Designing a Minibinder for a Histidine Phosphatase Family Protein

The target is a histidine phosphatase family protein from Actinomycetes, possibly a single domain of it. Its modelled binding site combines helices and loops from separate stretches of the chain.

Target sequence: MSTPGETAHPNASGRVVLISHAATPATRCASFPDDEPLERPGDPLVVNLGRFTRFSTGPETRCRQTAAALGWDAAVEEALADLDFGDWRGRALEDVADFSWLTDPSAAPHGGESVRDVVARVGGWLDGLRGTGERVAAVTHPAVVRAAIVHVLTAPAQAFWRIDVAPLSVTRLTNSGQNWTLRETGHTVNR

Starting minibinder, 64 residues: MYSLTRSNERALERALRRIEKRAKKNGSLSEKDAKIVKNLMKIFPDSGLGYLLRKLSKYLPNVS

Modelled complex:
């Protein structure tokens, strides 16, 4: 029995476009995020990123404000939430003495998520979109973009720290059957 | 050794600049700040932060 609103094509191709949220004070500061708003929440972003069947956002204020600036009526997707920094949320980097979270993909000294945990969460979300034909545009976080790239490339988790993600960067992923392909990453929506 | 993204390097530099400001004002690193500086020197000895870390090492307390 067909699902309403979905094409009946097995292995229907799909796409995901991830936009890293716009800058916050925490983006430029050495502190762990704690749901800070954007530096300029009211500035519209005029871009053409293609056509989409679904607009999603991470649950954080910074993601929702970025989606609004793009003119998107985006639904919250919990799989696109930032890495959970647990007990360190809002703390300055110099207020913690354990930096294993920068080098060890299994470390979660803060009690939240490790890099491996985020890769698994984001990878599961991407894999759940296979064959649906969905064309998703989503606002999310640098950690999620990094995790998506690691997953799509089947890279070692350590590659997470070798991917730099600027505010408003665009990452395009496509699936034409069983495998995701990284089409592009690194340019920003303002150019 | 470990490498840093440009974003992480800039964030750590800002944190170390705040530590430097405190160390200059107090004449030494606090026990907490000293632990941070020592740990980062161990993990990232050849990073772009090396200059700043070596500068801060001069404020480490002697055997305290």
């Amino acid at each position: 029995m067909s699902t309403p609103g979905e094409t009946a094509h097995p292995n229907a191709s799909g796409r995901v476009v991830l936009i890293s949220h716009a800058a916050t004070p925490a983006t430029r500061c050495a502190s762990f995020p704690d749901d800070e708003p954007l530096e300029r929440p009211g500035d519209p972003l005029v871009v053409n990123l293609g056509r989409f069947t679904r607009f999603s956002t991470g649950p954080e204020t910074r993601c929702r404000q970025t989606a609004a600036a793009l003119g998107w009526d985006a639904a919250v997707e919990e799989a696109l939430a930032d890495l959970d920094f647990g007990d360190w949320r809002g703390r300055a980097l110099e207020d913690v003495a354990d930096f294993s979270w920068l080098t060890d993909p299994s470390a979660a000294p803060h009690g939240g998520e490790s890099v491996r945990d985020v890769v698994a969460r984001v990878g599961g979300w991407l894999d759940g979109l296979r064959g649906t034909g969905e064309r998703v545009a989503a606002v999310t976080h640098p950690a999620v973009v990094r995790a998506a790239i690691v997953h799509v490339l089947t890279a070692p988790a350590q590659a997470f720290w070798r991917i730099d993600v600027a505010p408003l960067s665009v990452t395009r992923l496509t699936n034409s059957g069983q495998n995701w392909t990284l089409r592009e990453t690194g340019h920003t929506v303002n150019r | 050794m470990y490498s840093l993204t440009r974003s992480n390097e800039r964030a750590l530099e800002r944190a170390l600049r705040r530590i430097e400001k405190r160390a200059k004002k107090n004449g030494s690193l606090s026990e907490k700040d000293a632990k941070i500086v020592k740990n980062l020197m161990k993990i990232f000895p050849d990073s772009g932060l090396g200059y700043l870390l070596r500068k801060l090492s001069k404020y480490l307390p002697n055997v305290s």

Every structure and binding outcome here comes from computation, not experiment. Each variant is made from the working design, the best so far, and compared with it.

Problem: The starting binder has no reliably predicted pose. What do L4R, in its opening loop, and R22K, in helix 1, do?

Solution: Computed binding goes down. The pose remains uncertain, so contacts cannot explain why.

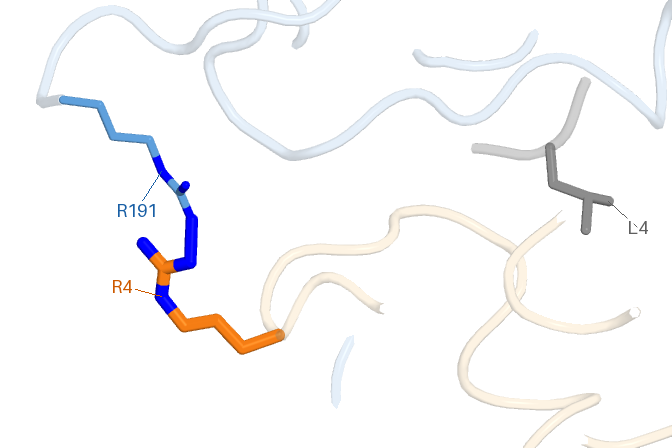
L4R near target R191, with the old binder overlaid on the new pose, the old side chain gray, the new one orange and target residues blue. Dashes in these pictures mark polar contacts in a single prediction; the discussion ignores those that don't recur across predictions.

Problem: What about L4K in the same loop, with R6Y in helix 1?

Solution: This variant comes out behind in the prediction. Again there is no dependable pose to interpret, and the starting sequence stays.

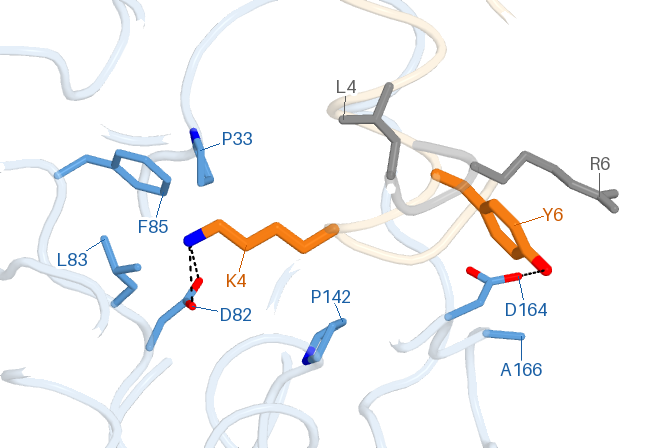
L4K and R6Y near target P33, F85 and D164, with the old binder overlaid on the new pose.

Problem: How does the binder fare with M1D at its tip and A11Q in helix 1?

Solution: Computed binding goes up, and both mutations enter the working design. A pose emerges in which binder Q11 rests against target A30, while binder D1 makes no consistent contact. That suggests the longer glutamine helps, but neither mutation is tested alone.

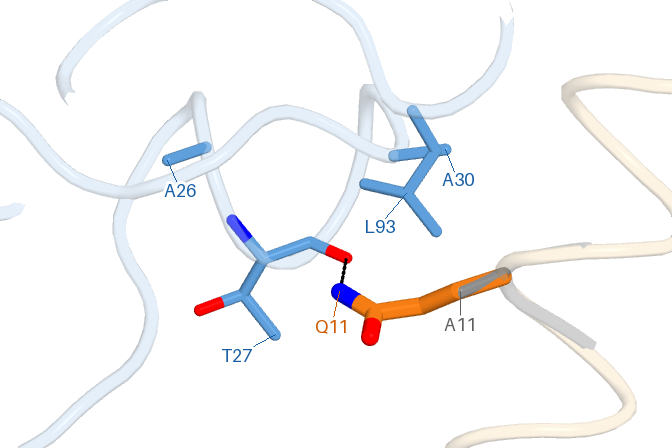
A11Q beside target A26, T27, A30 and L93.

Problem: What happens when I43V shortens a hydrophobic side chain in helix 2?

Solution: Predicted binding falls. Binder I43 lies against target F99, and with valine the pose becomes uncertain. The extra carbon may be needed to reach that aromatic ring.

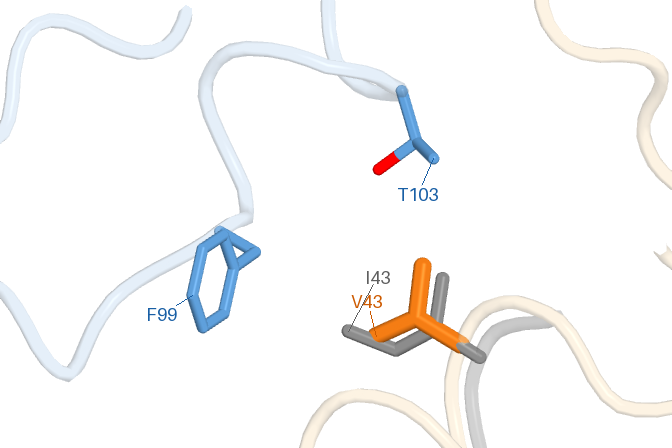
I43V beside target F99 and T103.

Problem: How do Q11S and R22K, both in helix 1, compare?

Solution: The pair comes out behind in the prediction. Beforehand, binder Q11 meets target A30 and binder R22 grazes target E94; afterward, the binder cannot be placed reliably. Both side chains lose reach, but their effects cannot be separated.

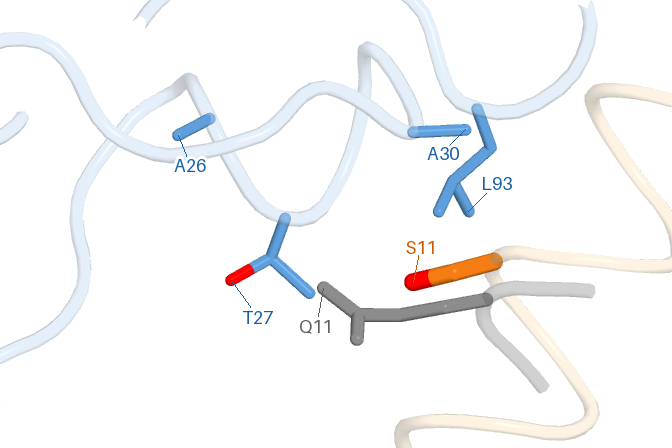
Q11S beside target A26, T27, A30 and L93.

Problem: What follows from K35E, a charge reversal in helix 2?

Solution: Computed binding rises, and the mutation is kept. Both lysine and glutamate lean on target A97, while binder R18 gains contact with target E94. Easing the binder's crowding of positive charges may help it settle, though the local contact does not explain the gain.

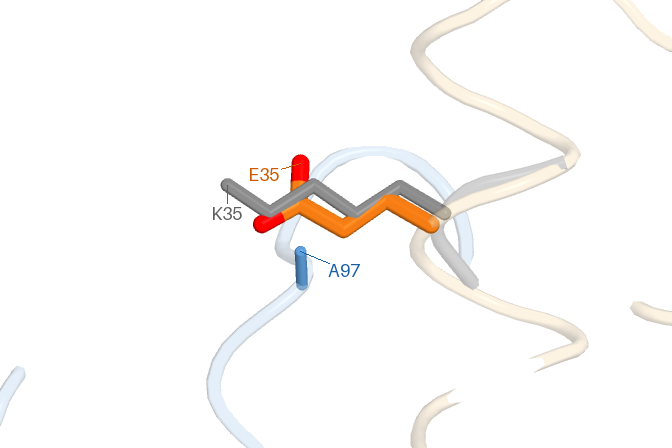
K35E beside target A97.

Problem: What does I36V, at the next position, do?

Solution: Computed binding goes up sharply, and V36 joins the working design. Valine touches the same target residues as isoleucine: E94, A97 and F99. Elsewhere, binder Q11 now reaches target T27. Perhaps the smaller side chain lets both helices seat better, although the contacts change little for so large a gain.

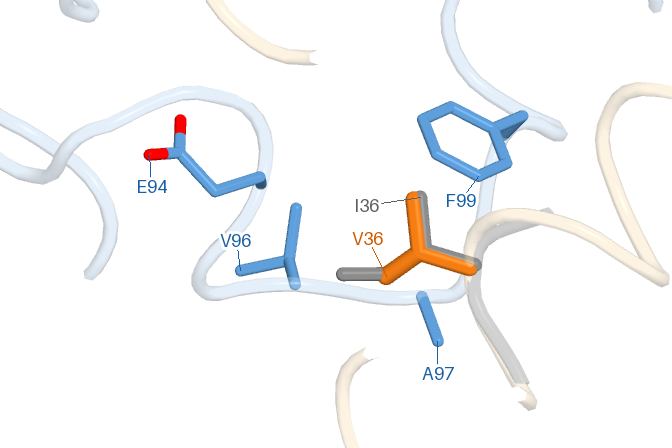
I36V among target E94, V96, A97 and F99.

Problem: How does A15R, which adds a long, positive side chain to helix 1, fare?

Solution: It comes out far behind in the prediction. Binder A15 sits against target E94, and arginine leaves no trustworthy pose. Opposite charges might be expected to attract, but this spot probably lacks room for arginine.

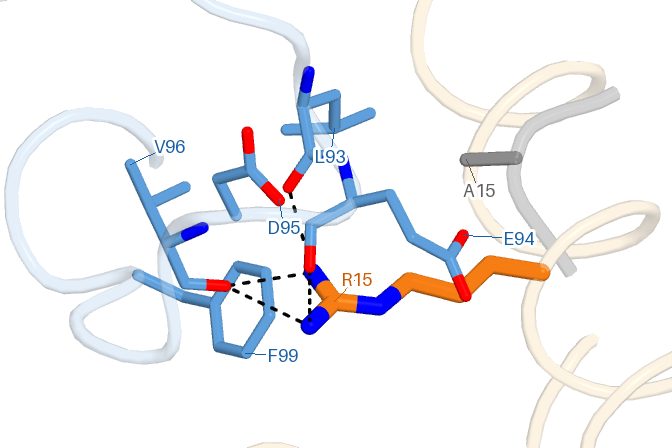
A15R near target L93, E94, D95 and F99.

Problem: What is the effect of R6M at the start of helix 1?

Solution: Computed binding drops. The backbone of binder R6 hydrogen-bonds to target D164, which methionine only brushes. Binder F44 also loses target L102 and T103, although binder N8 gains target W161 and binder I43 gains target T103. Arginine's charge may help hold this segment near the aspartate.

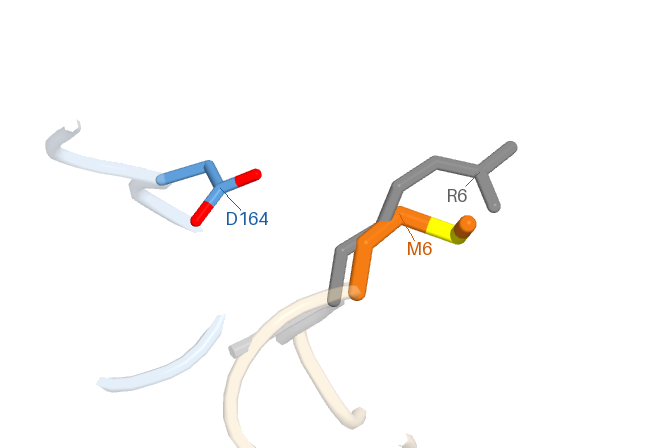
R6M beside target D164.

Problem: What if L12W puts a large aromatic ring on helix 1?

Solution: The variant falls behind in the prediction. Leucine only skims target L93, F99 and L102, whereas tryptophan presses against these and target W101. However, binder R6 loses its hydrogen bond to target D164, and binder N8 and F44 lose target L102 and T103, respectively. The bulk seems to improve local packing by displacing other parts of the interface.

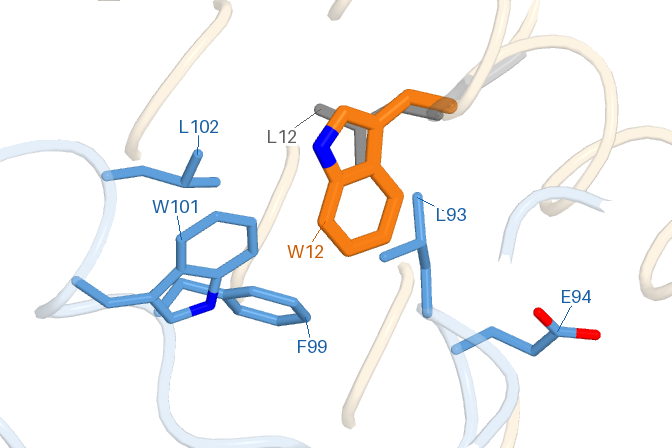
L12W among target L93, F99, W101 and L102.

Problem: How does N39D, exchanging an amide for an acid in helix 2, turn out?

Solution: Predicted binding goes down. Contact with target F99 survives, but the hydrogen bond to the backbone of target A97 disappears, plausibly because aspartate lacks asparagine's donor group. Binder E35 and V36 also lose target A97, and binder R6 loses its bond to target D164.

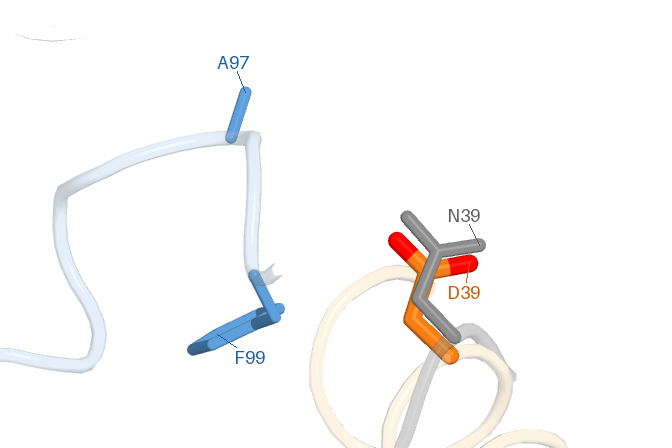
N39D beside target A97 and F99.

Problem: What do Y2L in the opening loop and L40F in helix 2 do together?

Solution: They lower computed binding. Binder position 2 still touches target T103, and position 40 still touches target F99. Surrounding contacts shift: that phenylalanine gains binder F44 but loses binder V36, and binder T5 moves from target W161 to D164. Neither mutation can be blamed alone.

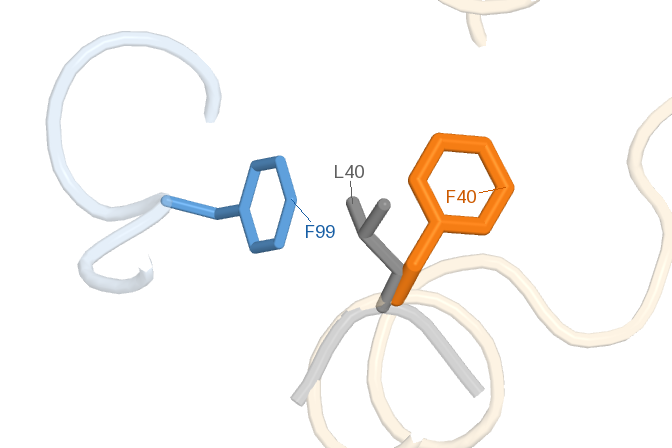
L40F beside target F99.

Problem: What happens when Q11L makes this helix 1 position hydrophobic?

Solution: The working design stays ahead in the prediction. Leucine keeps target A30 but loses target T27. Binder S7 gains a hydrogen bond to target D164, while binder R6 loses its own. Glutamine's length and polar tip probably suit this part of the site better.

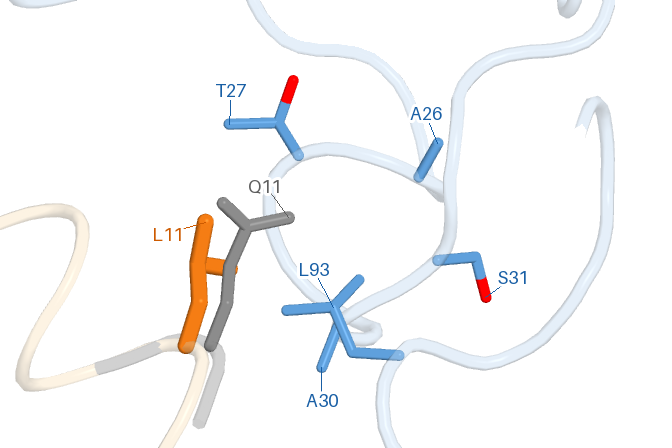
Q11L near target T27, A30 and S31.

Problem: How do T5S and S7R, where the opening loop meets helix 1, fare?

Solution: Computed binding goes up, and both are carried forward. Binder T5 simply rests on target W161, whereas S5 forms a backbone-to-backbone hydrogen bond with it, lies along target R162, I163 and D164, and hydrogen-bonds to that aspartate. Binder S7 hardly reaches target D164, whereas R7 bonds to it through its own backbone and lies against both it and target A166.

Binder N8 also gains hydrogen bonds to target R146 and the backbone of target W161, although binder N8 and F44 lose target L102, and binder R14 loses its bond to target R28. A smaller serine may let the loop approach while arginine complements the acid, but the credit belongs to the pair.

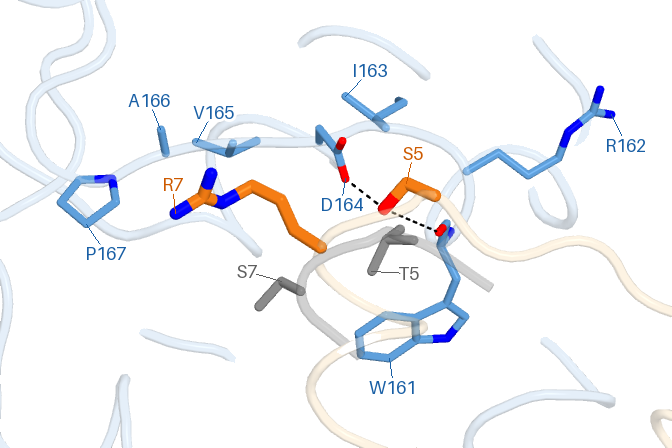
T5S and S7R along target W161, R162, I163, D164 and A166.

Problem: What does N8V, removing an amide from helix 1, change?

Solution: Computed binding holds about level, and the working design keeps N8. Valine retains contact with target W161 but gives up the hydrogen bonds to its backbone and to target R146, while binder Q11 gains contact with target A30. Those bonds may only just repay the cost of taking polar groups out of water.

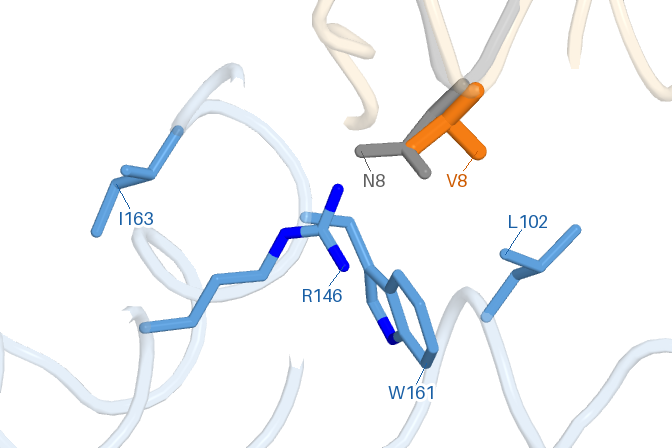
N8V among target L102, R146, W161 and I163.

The best design overall carries M1D, T5S, S7R, A11Q, K35E and I36V. It comes out far ahead of the start in the prediction, with a confidently modelled interface.

Final sequence: DYSLSRRNERQLERALRRIEKRAKKNGSLSEKDAEVVKNLMKIFPDSGLGYLLRKLSKYLPNVS

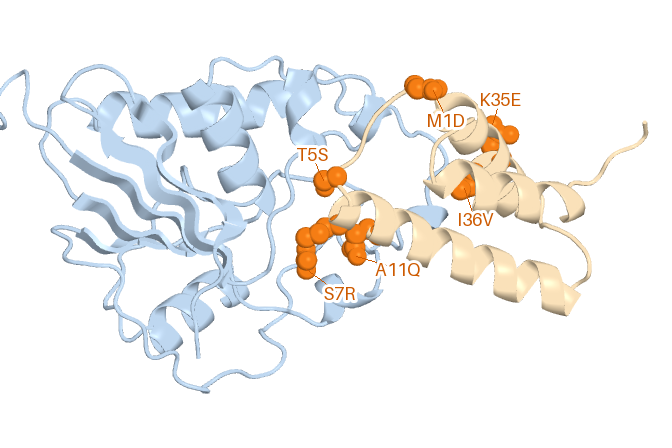
The final complex, with the target pale blue, the binder pale orange and side chains changed from the start as orange spheres.

The predictions favor a binder that covers target F99 with hydrophobic side chains of well-matched size: V36, L40 and I43. Beside them, binder N39 supplies an amide for the backbone of target A97. Near target E94, they favor a small residue at binder position 15. The final model also has salt bridges from binder R18 and R22 to target E94 and from binder K32 to target D95, though none is tested in isolation.

Along target W161 to A166, the favored combination is a small, polar S5 with positive R6 and R7 on the binder, while position 8 accepts asparagine or valine. Binder Q11 offers a long polar side chain to the backbone of target T27. The predictions argue against added bulk at binder positions 12 and 15, an acid at 39, a shorter side chain at 43, and hydrophobic replacements at 6 and 11.